The target is dihydroneopterin triphosphate diphosphatase from Pseudomonadota.

Target sequence: MSKKIPVSVLVVVYTPDLQVLMMKRTQKVLTGDFEKDFWQCITGSLDFIDELPHDAAVRELFEETGLNAADFELQDWQHKSTYEIYPQWRHRYADGVVENTEHWFGLKVPSTDMAITLAPLEHTDFQWLPFEQAAALCFSWNNADAIRTLPERINSAEMIG

Starting minibinder: MPLKTQAEIVDLLFDAIEASGRPLTKDEVYAKLEEILREHGNLAPDRDLDHDELEFIGVVFEEGVAEKRAAMQ

The two are predicted to dock like this:
């Protein structure tokens, strides 16, 4: 029985005019009539302790969308978002683990005309939205925060560049 | 087994918090919420909530409880 790895990646897939790819989770969290669907960016934990976050981002992109990151510009945003793992969920992790670290990446694609191949056990639908609408649609605050940094990040990348 | 609505889960959570007789921590409230959801079939016994799912569910139900408490004062 393998324990969860407390390191994950988040990949914001976007176009030059700041359309963002949003993914709809396949299985509802709760059974019954609840109002909201889960829309999210690409995300996932490392598969093993020594996996590089960049490699995990490449893997998750392909698994969830069919996009090959090597065909585009995968950007390490050099950002770590750290959050506490609630005590009732810590049993899934090795003893002493209390925080998860999420690494943020961006994938710049040329347009919304990308062929997206969903993993049907993970997502049932996708859509492209202007970045502010995508952020407002997100189920998770971390996804929304990452999306809202897009204007700043594209300007900073050009200057650092 | 009849599934509970969102409003019914809020009511059950509110009752469980009030029955404790003391202020509960966020972790304790979330544990009560999971118990209620699993007991009534809204969350499968072995369905784990990831961070994003927990954040959303926790905020929604806590807000419902706070609204209920304010309305009763």
């Amino acid at each position: 029985m393998s324990k969860k790895i407390p390191v994950s990646v988040l990949v914001v897939v976007y176009t030059p005019d700041l359309q963002v790819l949003m993914m709809k989770r396949t299985q509802k969290v709760l059974t019954g009539d609840f109002e909201k669907d889960f829309w999210q960016c690409i995300t996932g934990s490392l598969d093993f302790i020594d996996e590089l976050p960049h490699d995990a981002a490449v893997r998750e992109l392909f698994e969830e969308t069919g996009l090959n990151a090597a065909d585009f510009e995968l950007q390490d945003w050099q950002h770590k978002s750290t959050y506490e793992i609630y005590p009732q969920w810590r049993h899934r992790y090795a003893d002493g683990v209390v925080e998860n670290t999420e690494h943020w990446f961006g994938l710049k694609v040329p347009s919304t005309d990308m062929a997206i191949t969903l993993a049907p056990l993970e997502h049932t639908d996708f859509q492209w939205l202007p970045f502010e609408q995508a952020a407002a649609l997100c189920f998770s605050w971390n996804n929304a925060d990452a999306i809202r940094t897009l204007p700043e990040r594209i300007n900073s990348a050009e200057m650092i560049g | 087994m009849p599934l509970k609505t969102q409003a019914e889960i809020v009511d059950l959570l509110f009752d469980a918090i009030e029955a404790s007789g003391r202020p509960l921590t966020k972790d304790e409230v979330y544990a009560k919420l999971e118990e209620i959801l699993r007991e009534h079939g809204n969350l499968a016994p072995d369905r784990d909530l990831d961070h994003d799912e927990l954040e959303f569910i926790g905020v929604v139900f806590e807000e419902g409880v706070a609204e209920k408490r304010a309305a009763m004062q």

All structures and binding outcomes here come from computation, not measurement.

## Design 1

What do Q6N, Y30F and F56I do to the starting binder, the first reference?

They are predicted to weaken binding. The original residues lie against target F34 (Q6), Y86 (Y30), and K36 and F139 (F56). Smaller replacements may fit these surfaces less well, but the variant cannot be placed reliably.

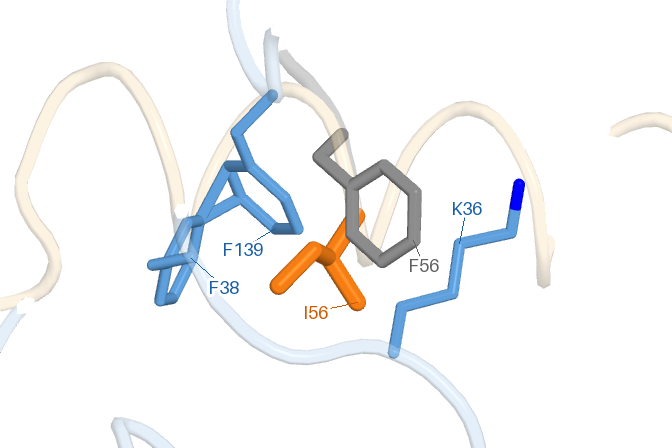
F56I overlaid on the reference pose near target K36, F38 and F139, with the old side chain gray, the new orange and target residues blue. These views use one predicted model apiece and draw its polar contacts as dashes; the discussion ignores those that don't recur across predictions.

## Design 2

How does Y30L fare alone?

It gives a predicted gain and becomes the reference. Leucine in helix 2 keeps tyrosine's contact with target Y86, and binder K26 now touches and hydrogen-bonds to that residue. The smaller hydrophobic side chain may make room for this, outweighing losses such as binder D48's salt bridge to target R92.

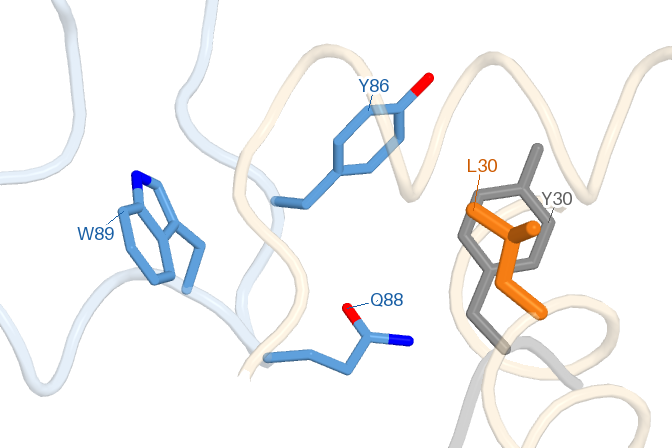
Y30L beside target Y86, Q88 and W89.

## Design 3

Does shortening an acid with E53D matter?

It is predicted to diminish binding. Aspartate in helix 3 retains the salt bridge to target R25 and contact with target V29, but loses target F38. Reach probably matters as well as charge.

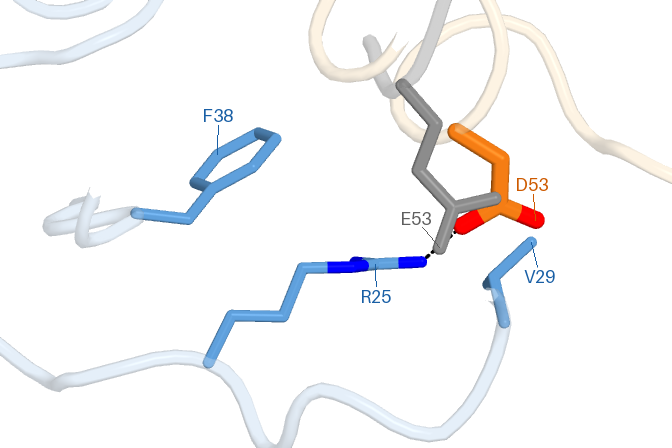
E53D with target R25, V29 and F38.

## Design 4

What follows from D27E, D52A and E55Y?

A large predicted loss follows. In the reference, binder D27 meets target P87 and Q88, binder D52 rests on target F38, and binder E55 only grazes the surface. Tyrosine may be too bulky there, or alanine too small at 52, but no dependable complex emerges to check either idea.

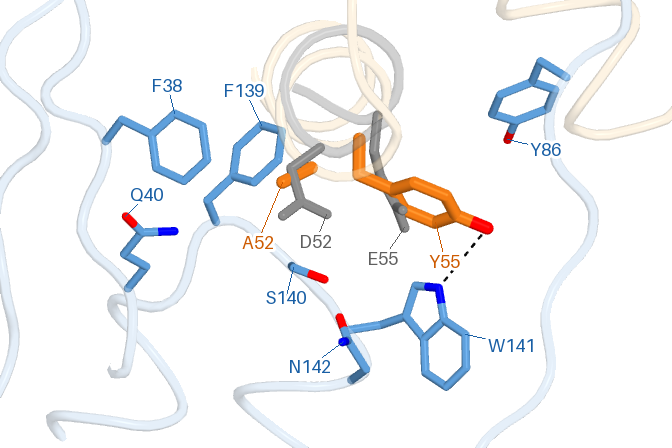
E55Y and D52A near target F38, Y86, F139 and S140.

## Design 5

How do K4L, H51D and L54E compare with the reference?

They are predicted to be very damaging, and the binder's position becomes uncertain. Binder K4 was peripheral, whereas H51 covered target Y83 and Y86, and binder L54 also met Y86. Acids plausibly suit this aromatic patch poorly, because burying charge is costly.

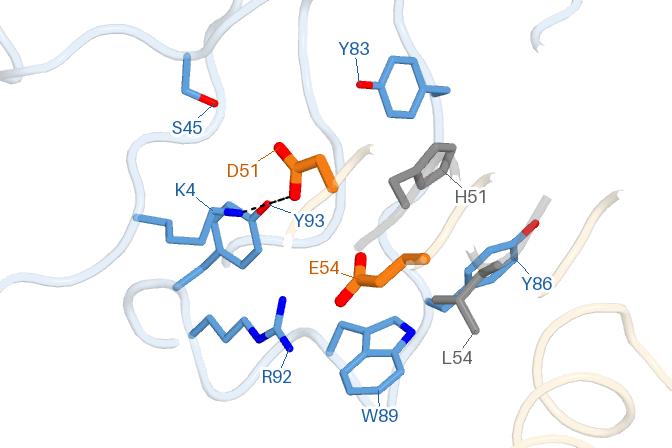
H51D and L54E near target Y83, Y86 and W89.

## Design 6

What happens with Q6I and V59F?

Binding is predicted to weaken sharply. Binder Q6 touched target F34, and binder V59 touched target F139. Lost polarity at 6 or crowding at 59 could be responsible; without a trustworthy structure, both remain guesses.

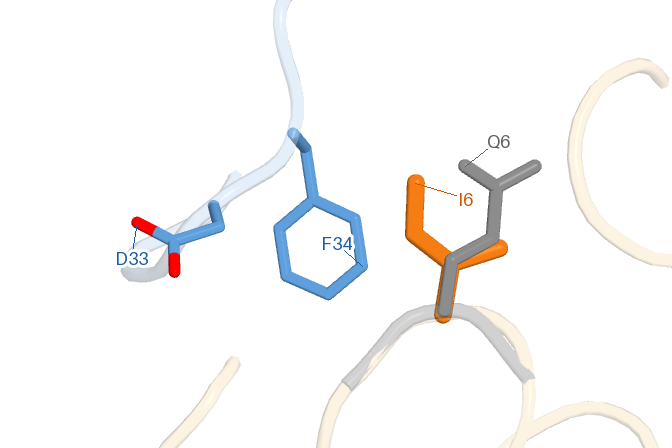
Q6I overlaid on the reference pose near target D33 and F34.

## Design 7

What is the effect of D52F with F56Y?

The pair is predicted to be tolerated, with little change, so the reference stays. Binder Y56 keeps phenylalanine's contacts with target K36, F38 and F139, though not V29. Binder F52 leaves target F38 and only brushes target S140. Retaining a ring at 56 may preserve much of the fit.

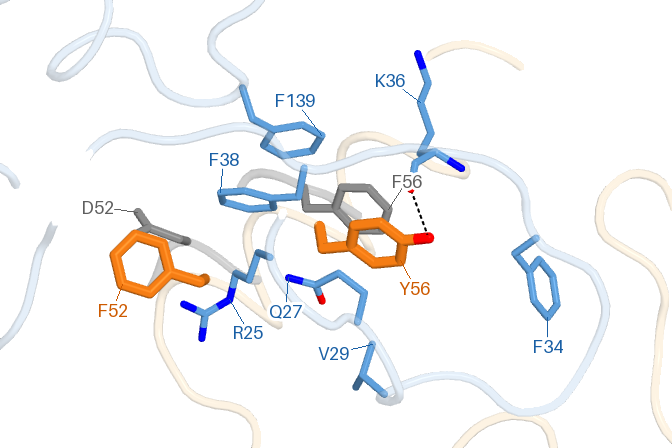
F56Y and D52F near target V29, K36, F38 and F139.

## Design 8

And if F56Y comes with Q6D?

This pair is predicted to boost binding and joins Y30L in the reference. Where binder Q6 simply touched target F34, D6 hydrogen-bonds along the backbone of target loop T31–F34, despite the like charge of target D33. Carboxylates are good partners for backbone NH groups. Binder Y56 adds a hydrogen bond to the backbone of target K36. Design 7 points toward Q6D as the main contributor, though neither mutation is tested alone.

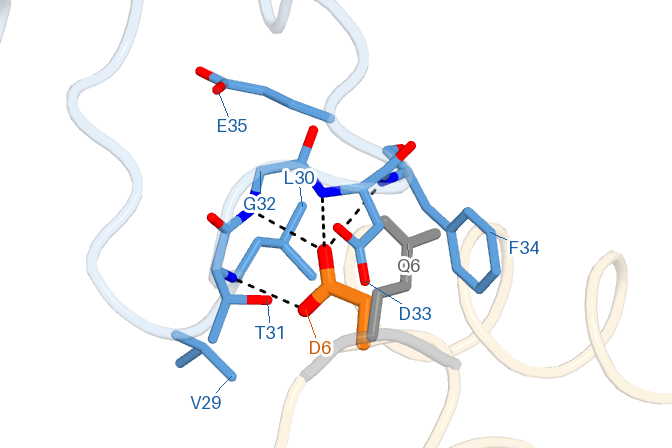
Q6D beside target T31–F34, with the old binder overlaid on the new pose.

## Design 9

Where do D6N and A7K lead?

They lead to a large predicted loss, with no well-defined complex. Asparagine removes the charge that may anchor binder D6 to the target loop. Lysine also adds bulk where binder A7 skimmed target D33 and F34, so the cause is unresolved.

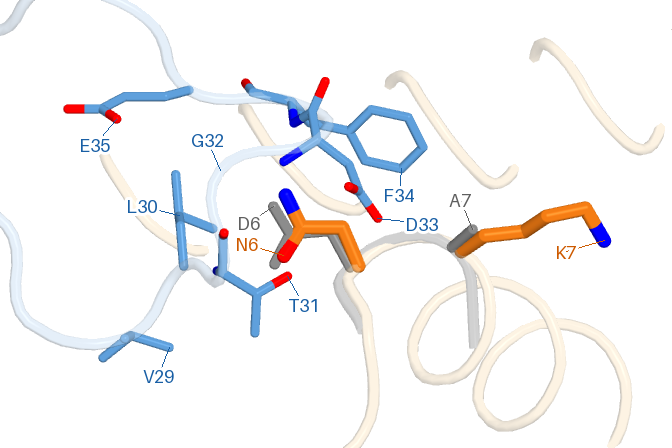
D6N and A7K overlaid on the reference pose beside target T31–F34.

## Design 10

How do T5R and H51L affect binding?

They are predicted to diminish it. Binder R5 forms a salt bridge with target D33, which threonine hardly reached, but binder L51 trades target Y83 and Y86 for I85. Binder E53 also loses its salt bridge to target R25. The losses apparently outweigh the new charge pair.

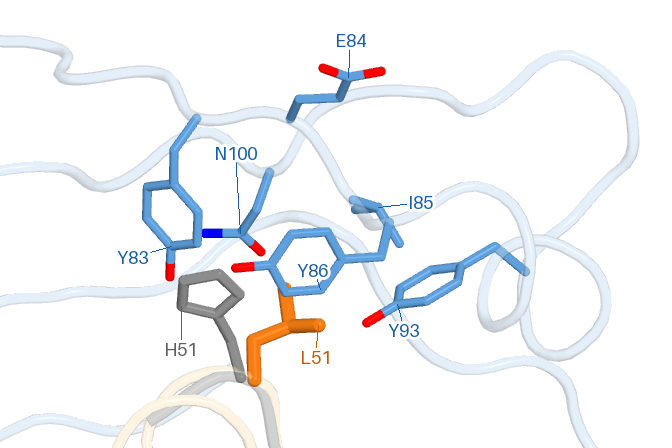
H51L among target Y83, I85 and Y86.

## Design 11

What comes of D48Q, D52V and Y56R?

The combination is predicted to be severely damaging and has no reliable placement. Binder D48 was marginal, but D52 hydrogen-bonded to target S140, and binder Y56 nestled among target K36, F38 and F139. Arginine may replace that ring poorly, particularly beside a lysine.

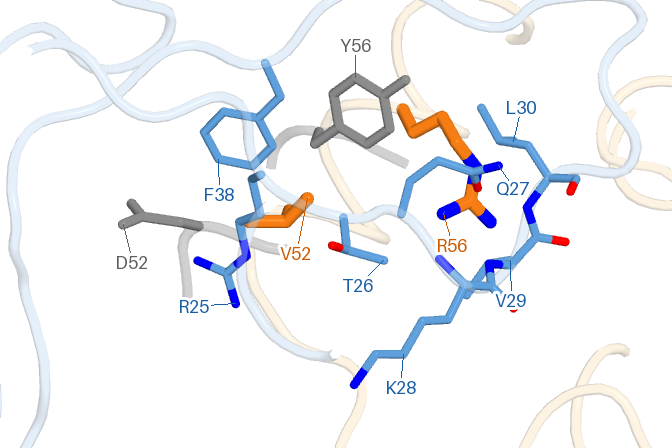
Y56R and D52V overlaid on the reference pose near target R25, Q27, L30 and F38.

## Design 12

What does K26L do by itself?

It is predicted to weaken binding greatly. Binder K26 in helix 2 lay against target Y86, and the leucine variant cannot be positioned with confidence. That modest contact does not explain so large an effect.

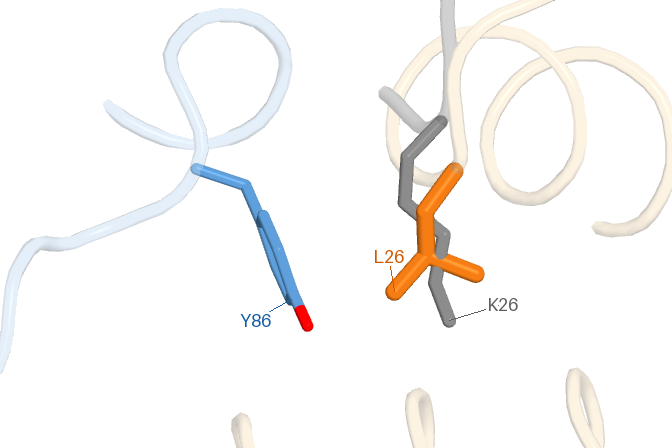
K26L beside target Y86.

## Design 13

How do D27Y, V60L and E63N fare?

They bring a large predicted loss and an uncertain structure. Binder D27 lay along target Y86–Q88, binder V60 met target L30, F34 and K36, and binder E63 paired with that lysine. Larger residues may crowd the first two sites, while asparagine cannot keep the salt bridge.

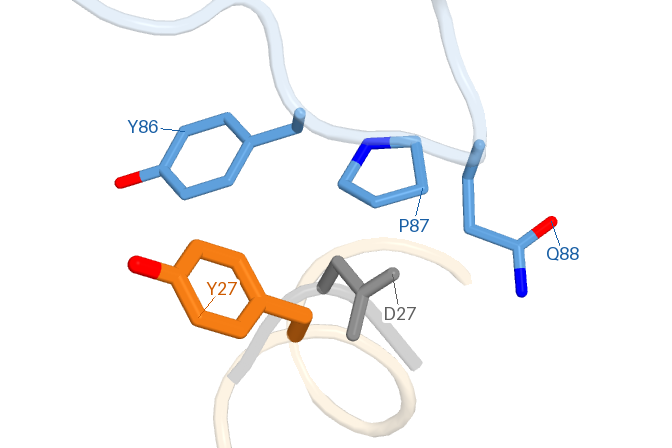
D27Y overlaid on the reference pose near target Y86, P87 and Q88.

## Design 14

What results from V29E, E34V and H51Q?

They are predicted to be advantageous, and all enter the reference. Binder Q51 keeps histidine's contacts with target Y83 and Y86, adds I85, and hydrogen-bonds to the backbone of target E84 and Y86. Binder position 29 still makes no lasting contact, while V34 gives up glutamate's links to target W89 and R92. Glutamine's flexible amide is a plausible source of the gain, but is not tested separately.

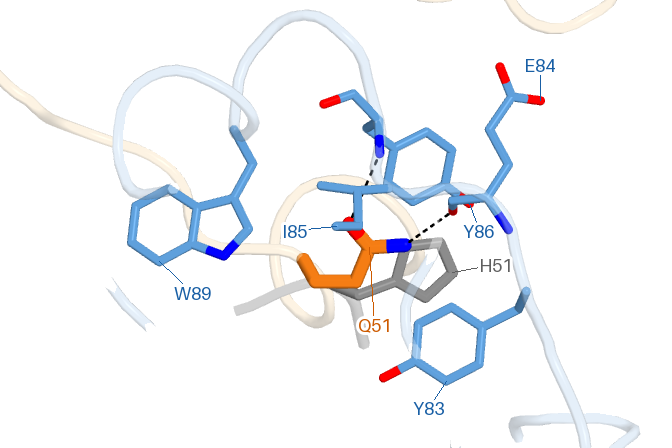
H51Q beside target Y83, E84, I85 and Y86.

## Design 15

What about E55N, F61Q and E63K?

These are predicted to diminish binding steeply, leaving the new contacts unclear. Binder E55 hydrogen-bonded to target S140, binder F61 lay on target T31 and F34, and binder E63 paired with target K36. Shorter reach, a missing ring and charge repulsion could each contribute.

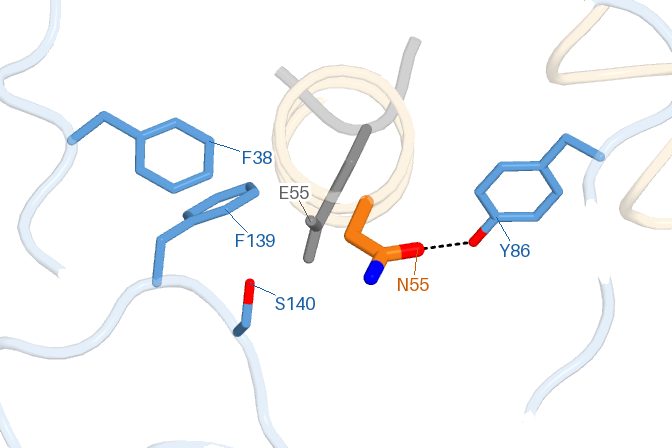
E55N near target F38, Y86, F139 and S140.

## Design 16

How does the binder respond to D27E, E55D and F61L?

It shows a large predicted loss. Binder E27 remains near the like charge of target E84. Binder D55 hydrogen-bonds to target Y86 instead of S140, and binder L61 touches target L30 instead of T31 and F34. Length and shape seem to matter even when chemical class is preserved.

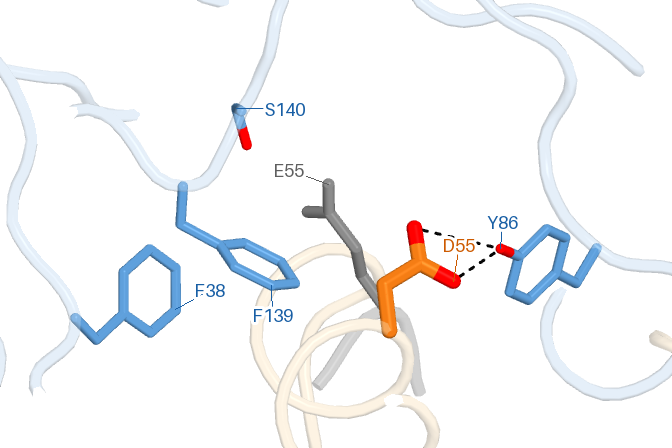
E55D near target F38, Y86, F139 and S140.

## Design 17

What do D27L, L30A and E53I produce?

They are predicted to be highly damaging, with no dependable arrangement on the target. Binder L30 lay on target Y86, which alanine may not reach, and binder E53 touched target L30. Any relief from removing binder D27's charge near target E84 appears insufficient.

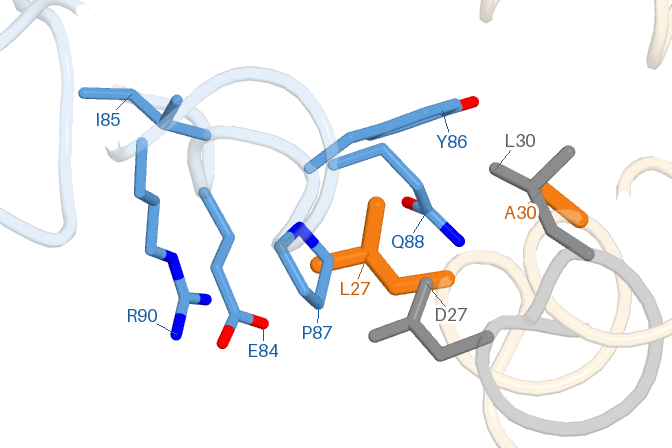
D27L and L30A near target E84, Y86, P87 and Q88.

## What the predictions favor

Design 14 is the best overall, predicted to bind far more strongly than the start. It carries Q6D, V29E, Y30L, E34V, H51Q and F56Y.

Final sequence: MPLKTDAEIVDLLFDAIEASGRPLTKDEELAKLVEILREHGNLAPDRDLDQDELEYIGVVFEEGVAEKRAAMQ

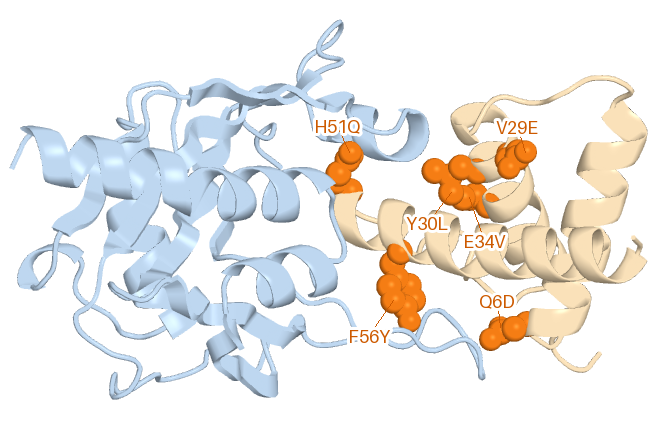
The whole final complex, with the target pale blue, the binder pale orange and side chains that differ from the start as orange spheres.

The predictions favor polar side chains that engage the target's backbone: aspartate at binder position 6 for target G32–F34, glutamine at 51 for target E84 and Y86, and tyrosine at 56 for target K36, with its ring against F38 and F139.

Hydrophobic residues cover the neighboring surfaces. Binder L30 and L54 meet target Y86, binder V59 meets target F139, and binder V60 and F61 meet target F34. Acids complete the modelled interface, with binder D50 and D52 facing target R25, binder E55 reaching target S140, and binder E63 pairing with target K36.

Single mutations argue against leucine at binder position 26 and against shortening E53 to aspartate. Less certainly, combined mutations argue against acids at 51 and 54, positive charge at 56 or 63, extra bulk at 59 and 60, alanine at 30, and replacing binder D6, E55 or F61.